Client: This site on a bacterial stress-response A/B barrel domain-containing protein mixes greasy and aromatic side chains with charges of both signs, across helices and strands. How does a nanobody cover the oily parts while satisfying the polar ones?

Target sequence: MIIAITGFKPKNLLKKFRFLSHAVPLFQLAQKSPGNIHTERFTHQGYYHTLTAWVSRDAMMGYVYSPAHQKAIDLYDILGEGLTCHYESEEIPSSKNALDYWKANGQ

Starting nanobody: EVQLLESGGGLVQPGGSLRLSCAASGRSIEDLHMAWFRQAPGKERELVSEIKWDGSTNYADSVKGRFTISRDNSKNTLYLQMNSLKPEDTAVYYCNALVITFVGRYDYWGQGTLVTVSS

Consultant: We can take that one mutant at a time. Every structure and effect here is a prediction, and none is a measurement. Numbering runs sequentially along each chain, without an antibody scheme. Mutations are always in the binder, and each mutant is built on and compared with the running best, initially the starting nanobody.

Client: Is p.Asp31Asn deleterious to binding of the target?

Consultant: Yes, it is predicted to be severely so. The binder's Asp31, in CDR1, rests against the target's Arg57 and forms a salt bridge with it. Asparagine has a similar shape but no charge, and the mutant finds no reliable pose, which suggests that the charge matters.

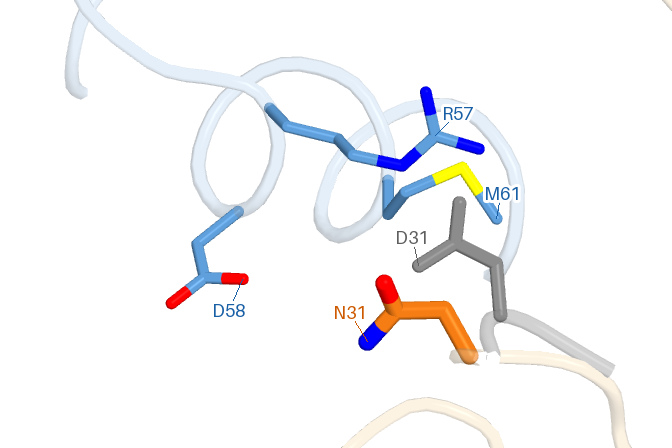
The p.Asp31Asn mutation laid onto the earlier pose, with the old side chain gray, the new one orange, and the target's Arg57, Asp58 and Met61 blue. Throughout, dashed lines are the polar contacts of just the one model drawn; the discussion ignores those that don't recur across predictions.

Client: Would you expect p.Asp31Phe, p.Ile100Met and p.Phe102Asn together to help this binder engage the target?

Consultant: No, they should hinder engagement greatly. In CDR3, Ile100 lies against the target's Val64, Tyr65 and Gln70, while Phe102 nestles among its Ala4, Thr6, Met60, Tyr63 and Val64. The mutant gives up both that ring and the acid at 31. No dependable complex emerges, and the blame cannot be divided.

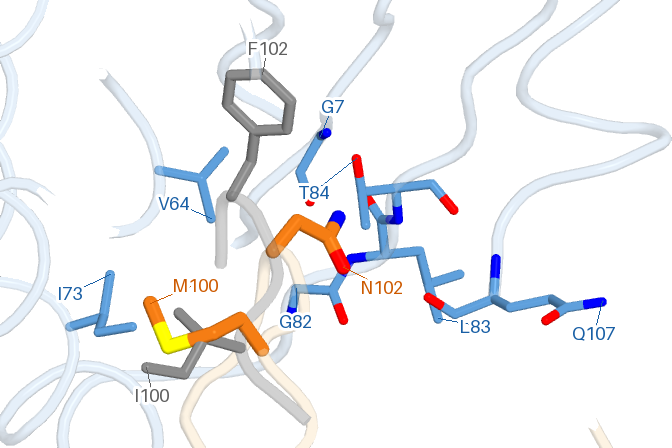
The p.Phe102Asn and p.Ile100Met mutations laid onto the earlier pose, near the target's Val64, Ile73, Leu83 and Thr84.

Client: Assume p.Phe102Ser were introduced alone. Is binding predicted to drop?

Consultant: Yes, steeply, with no convincing pose left. Phe102 reaches both strand and helix residues of the target, and its backbone hydrogen-bonds to the target's His69. Serine has the same backbone, but its small polar side chain presumably leaves a largely hydrophobic pocket unfilled.

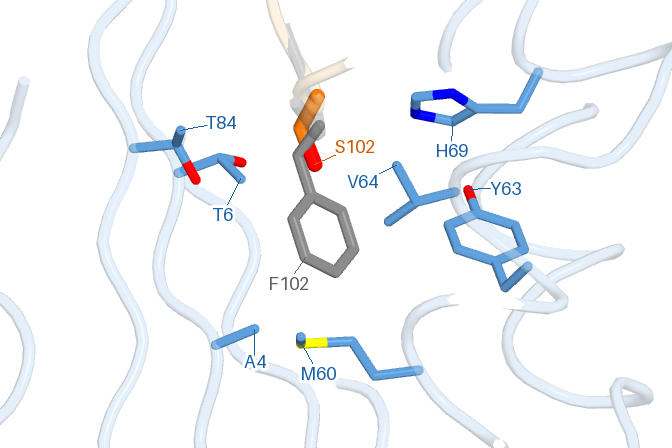
The p.Phe102Ser mutation among the target's Ala4, Thr6, Met60, Tyr63, Val64 and His69.

Client: If the binder carried p.Arg105Glu, would its binding get stronger?

Consultant: No, it is predicted to weaken sharply. Arg105, in CDR3, hydrogen-bonds to the target's Gln70 and forms a salt bridge with its Asp74. Glutamate would set one negative charge against another, a plausible reason why no stable arrangement appears.

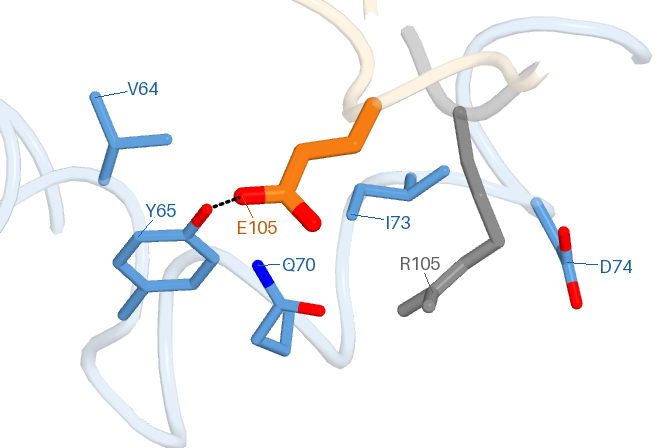
The p.Arg105Glu mutation beside the target's Gln70, Ile73 and Asp74.

Client: Do p.Asp31Leu, p.Val103Leu and p.Arg105Tyr reduce the binder's affinity?

Consultant: Yes, computed affinity falls a long way, and the pose becomes uncertain. Val103, in CDR3, sits on the target's strand residues Thr6, Gly82, Leu83 and Thr84. Leucine keeps that position hydrophobic, but the other mutations remove both salt bridges, so we learn little about leucine itself.

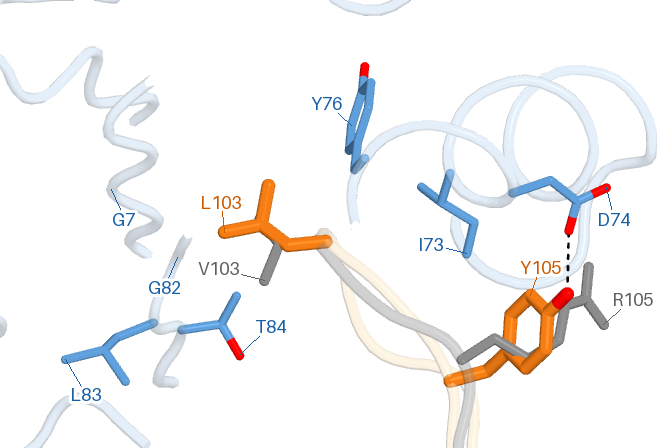
The p.Val103Leu and p.Arg105Tyr mutations near the target's Asp74, Tyr76, Gly82, Leu83 and Thr84.

Client: Do p.Thr101Asp, p.Phe102Arg and p.Arg105Ser weaken binding?

Consultant: Yes, drastically in the prediction, which settles on no clear pose. Thr101, in CDR3, leans on the target's Thr84. Charges at 101 and 102 would probably be costly to bury, and serine cannot replace the salt bridge to the target's Asp74. Any of these could contribute.

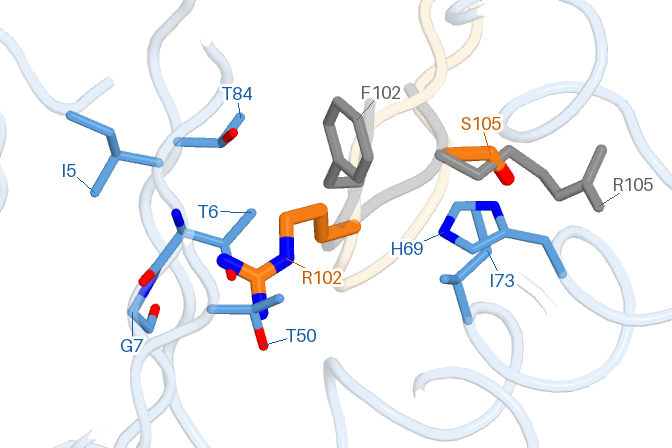
The p.Phe102Arg and p.Arg105Ser mutations laid onto the earlier pose, near the target's Thr6, His69, Ile73 and Thr84.

Client: Is p.Ile100Leu deleterious to binding?

Consultant: No, it is predicted to be advantageous. Leucine keeps isoleucine's contacts with the target's Val64, Tyr65 and Gln70 and adds a backbone hydrogen bond to Tyr65. Moving the side-chain branch one carbon outward may let the loop settle more comfortably. This mutant becomes the running best.

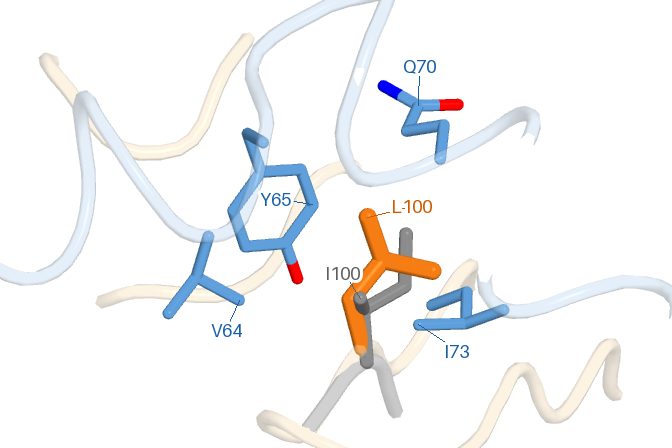
The p.Ile100Leu mutation against the target's Val64, Tyr65 and Gln70.

Client: Would you expect p.Leu100Asp to help engagement?

Consultant: No, it should hinder it badly, and no trustworthy pose remains. Aspartate branches much as leucine does, but it would bring a water-loving carboxylate against the target's Val64 and the ring of Tyr65. Shape alone seems insufficient here.

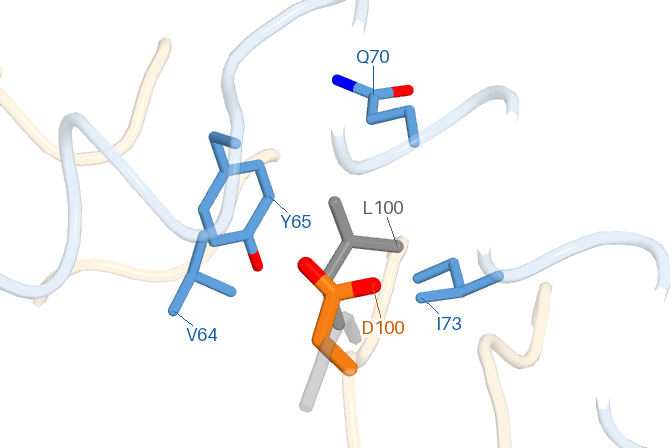
The p.Leu100Asp mutation laid onto the earlier pose, beside the target's Val64, Tyr65 and Gln70.

Client: Assume p.Thr101Ile were introduced. Is binding predicted to drop?

Consultant: Yes, it is predicted to drop. In the running best, Thr101 only grazes the target's Val64, His69, Ile73 and Thr84. Isoleucine presses more firmly on Thr84, but the binder's Arg105 loses its hydrogen bond to the target's Gln70. Extra packing in one place may disturb the loop elsewhere.

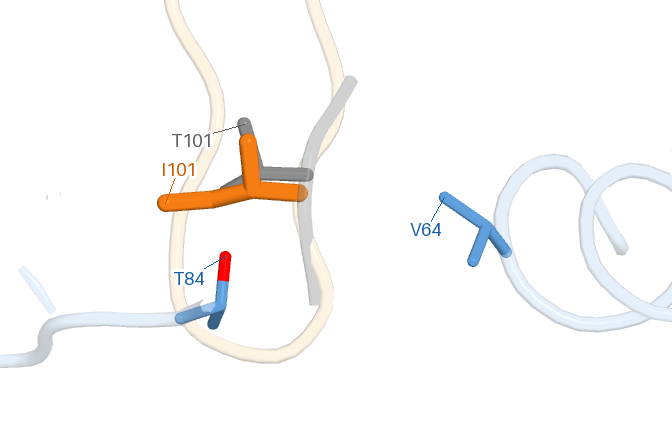
The p.Thr101Ile mutation near the target's Val64 and Thr84.

Client: If the binder carried p.Phe102Leu, p.Gly104Pro and p.Arg105Lys, would binding get stronger?

Consultant: No, the expectation is far weaker binding, without a credible pose. Leucine stays greasy and lysine stays positive, but they lack the flat ring and the guanidinium group. Proline would also constrain CDR3 where Gly104 brushes the target's Ile73. These effects cannot be separated.

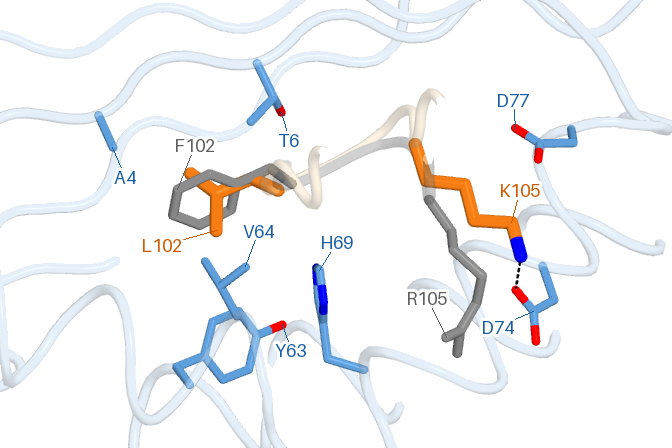
The p.Phe102Leu and p.Arg105Lys mutations near the target's Ala4, Thr6, Tyr63, Val64 and Asp74.

Client: Do p.Trp53Leu, p.Leu98Trp and p.Phe102Tyr reduce affinity?

Consultant: Yes, modelled affinity plunges, and the binder has no assured placement. Trp53, in CDR2, covers the target's Asp58, Met61, Gly62 and Tyr65. Leu98, in CDR3, touches that same tyrosine and hydrogen-bonds to it through the backbone. Shrinking the first, enlarging the second or adding a hydroxyl at 102 could each spoil the fit.

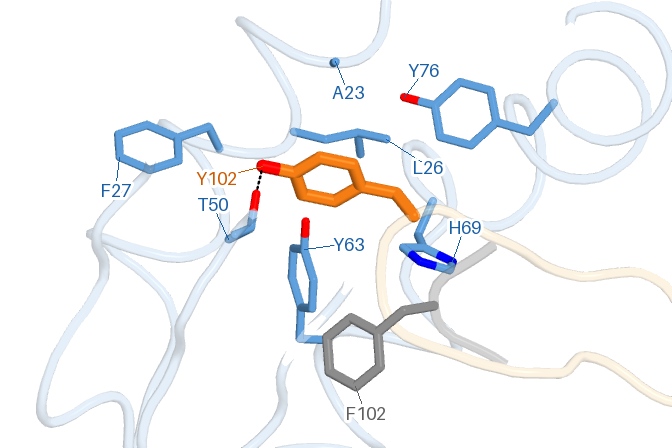
The p.Phe102Tyr mutation with the target's Leu26, Phe27, Tyr63, His69 and Tyr76.

Client: Do p.Glu30Arg, p.His33Asn and p.Val99Ala weaken binding?

Consultant: No, they are predicted to strengthen it. In CDR1, Asn33 lies against the target's Tyr65 as histidine did, and in CDR3, Ala99 skims it as valine did. The binder's Asp31 gains a backbone hydrogen bond to Tyr65, perhaps because smaller neighbors allow a closer approach. Yet Arg30 puts a like charge near the target's Arg57, where glutamate had no lasting contact. No single mutation earns the credit, and all three enter the running best.

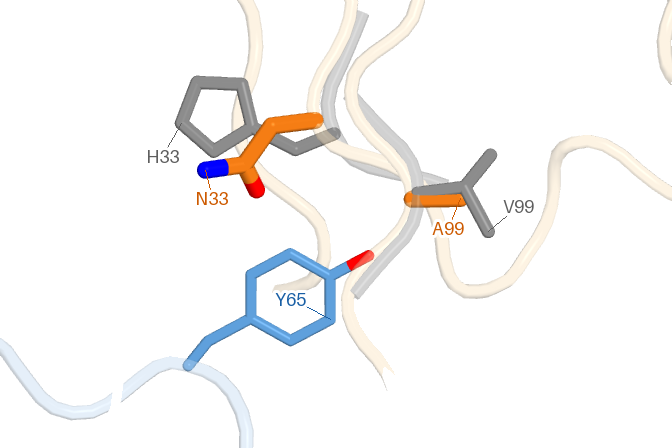
The p.His33Asn and p.Val99Ala mutations around the target's Tyr65.

Client: Is p.Thr101Lys deleterious to binding?

Consultant: Yes, the predicted loss is large. Lysine keeps threonine's glancing contacts and just reaches the target's Gln107, while the binder's Leu100 picks up the target's Ile73. Those contacts do not explain the loss, though a long charged side chain may be hard to accommodate here.

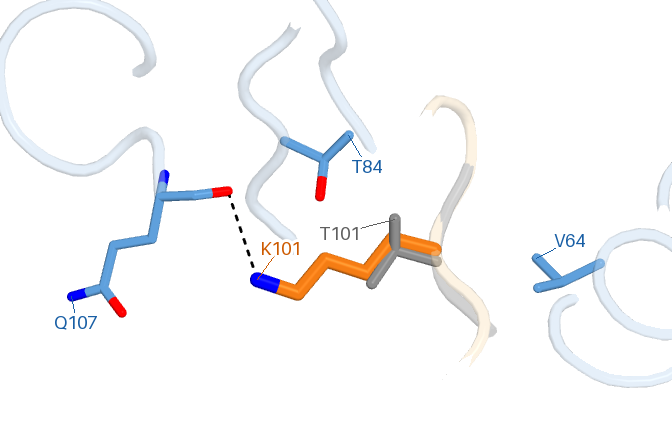
The p.Thr101Lys mutation near the target's Val64, Thr84 and Gln107.

Client: Would you expect p.Ala99Gly, p.Leu100Met and p.Thr101Val to help engagement?

Consultant: No, they should hinder it. Gly99 still skims the target's Tyr65. Met100 keeps the backbone hydrogen bond but trades the target's Val64 for Ile73, and Val101 presses on its Thr84. The cause is not isolated, although this echoes isoleucine at 101, where firmer contact with Thr84 also came with a poorer result.

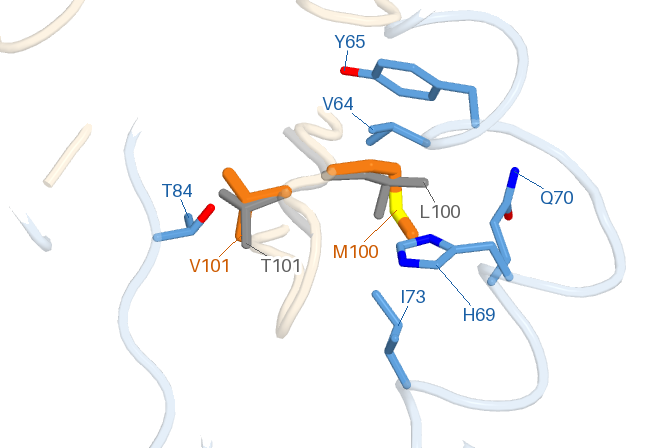
The p.Leu100Met and p.Thr101Val mutations among the target's Val64, Tyr65, Gln70, Ile73 and Thr84.

Client: Assume p.Trp53Ile were introduced. Is binding predicted to drop?

Consultant: Yes, by a wide margin. Tryptophan's contacts along the target's helix, from Asp58 to Tyr65, disappear. The binder shifts, leaving Ile53 in only faint contact with the target's Ile73. The broad indole probably holds the orientation in a way that a smaller aliphatic group cannot.

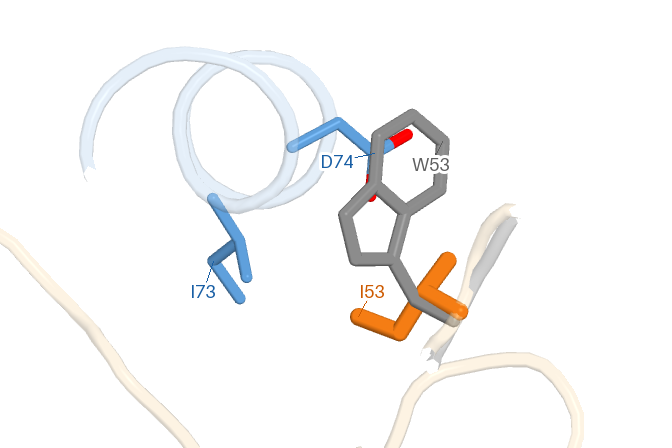
The p.Trp53Ile mutation, with the old binder laid onto the new pose, near the target's Ile73 and Asp74.

Client: If the binder carried p.Arg30Thr, p.Val103Ile and p.Gly104Ala, would binding get stronger?

Consultant: Yes, it is predicted to get stronger. Thr30 makes no persistent contact, but it removes the positive charge near the target's Arg57. Ile103 keeps valine's hold on the target's Gly82, Leu83 and Thr84 and extends to Tyr76. Ala104, like glycine, only brushes the target's Ile73. Less repulsion and fuller packing are both plausible causes, and all three mutations join the running best.

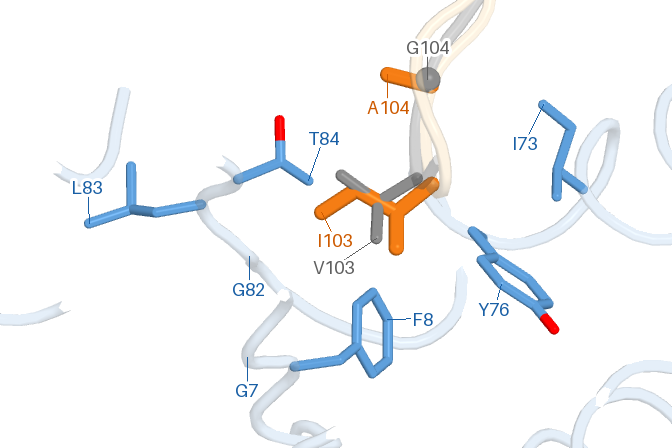
The p.Val103Ile and p.Gly104Ala mutations near the target's Ile73, Tyr76, Gly82, Leu83 and Thr84.

Client: Does p.Leu100Trp reduce affinity?

Consultant: Yes, predicted affinity decreases. Tryptophan retains the target's Tyr65 and Gln70 and the backbone hydrogen bond, but, like methionine, it exchanges Val64 for Ile73. The binder's Trp53 also loses touch with the target's Asp58. The bulkier ring may nudge the binder out of its closer fit.

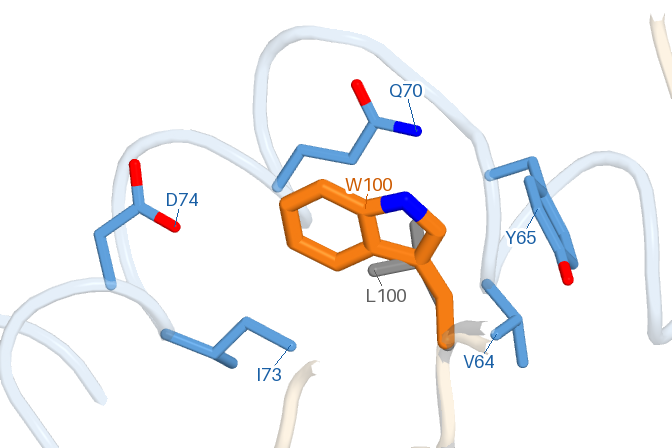
The p.Leu100Trp mutation beside the target's Val64, Tyr65, Gln70 and Ile73.

Client: Do p.Leu100Asn, p.Phe102Ile and p.Ile103Lys weaken binding?

Consultant: Yes, they are expected to weaken it severely, and no firm pose is found. Polar groups replace hydrophobic ones at 100 and 103, and the ring at 102, which in the running best also touches the target's Trp54, is gone. The likely cause is the combined loss of nonpolar packing.

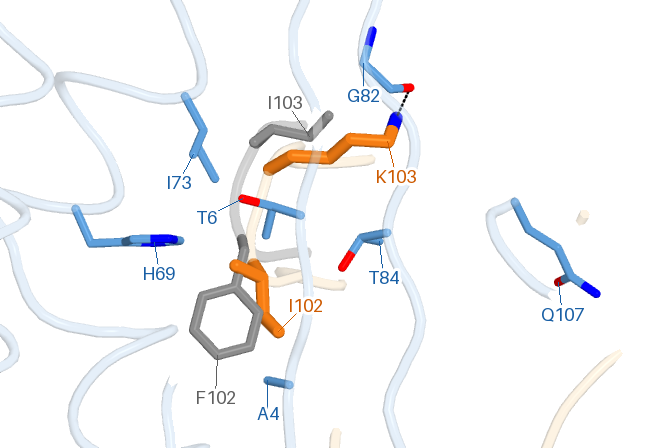
The p.Phe102Ile and p.Ile103Lys mutations near the target's Ala4, Thr6, His69, Gly82 and Thr84.

Client: Is p.Asp31Glu deleterious to binding?

Consultant: No, it is predicted to be about neutral. Glutamate preserves the salt bridge with the target's Arg57 and the backbone hydrogen bond to Tyr65, though it gives up aspartate's contact with Met61. Set beside the asparagine result, this suggests that charge matters more than length. The running best keeps Asp31.

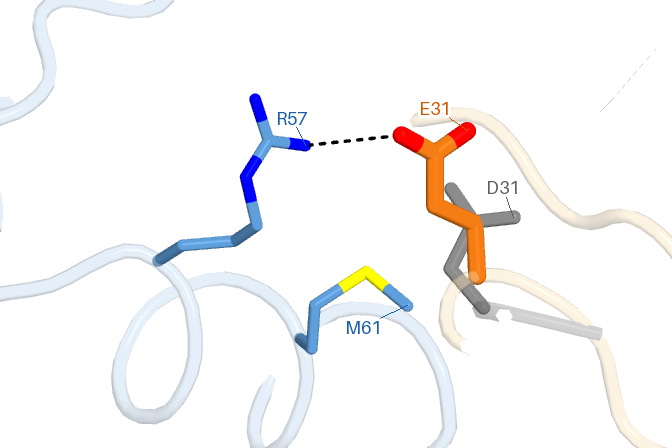
The p.Asp31Glu mutation beside the target's Arg57 and Met61.

Client: Which design comes out best overall?

Consultant: The one carrying p.Glu30Thr, p.His33Asn, p.Val99Ala, p.Ile100Leu, p.Val103Ile and p.Gly104Ala. It is predicted to bind far better than the starting nanobody, and its interface is modelled with confidence.

Final nanobody: EVQLLESGGGLVQPGGSLRLSCAASGRSITDLNMAWFRQAPGKERELVSEIKWDGSTNYADSVKGRFTISRDNSKNTLYLQMNSLKPEDTAVYYCNALALTFIARYDYWGQGTLVTVSS

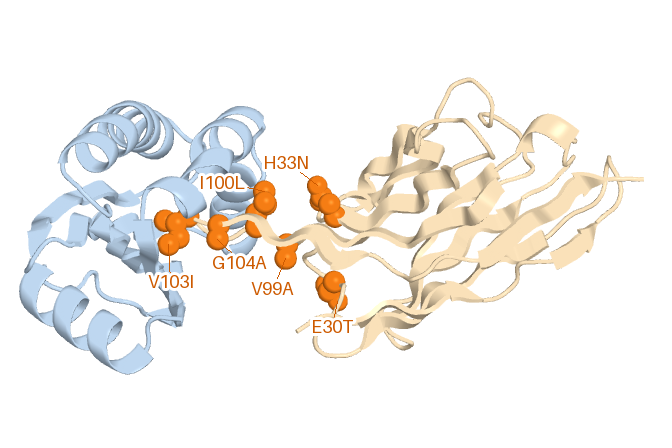
The whole final complex, with the target pale blue, the binder pale orange and the side chains that differ from the start as orange spheres.

Client: So what does this target want from a binder?

Consultant: The predictions favor a hydrophobic core supported by complementary charges. The core has Phe102 in the pocket between the target's strand and helix residues, Trp53 spread along the helix, and Leu100 against the target's Val64 and Tyr65. Isoleucine at 103, reaching the target's Tyr76, and smaller residues at 33 and 99 also appear welcome, though they come only in combinations. The target's Tyr65 takes backbone hydrogen bonds from binder positions 31, 98 and 100.

For the charges, the predictions favor an acid at 31 facing the target's Arg57, and arginine at 105 facing its Asp74. They disfavor neutralizing the first or reversing the second, shrinking the aromatics at 53 or 102, putting an acid or a bulky ring at 100, and replacing the small, polar Thr101 with something greasier or charged.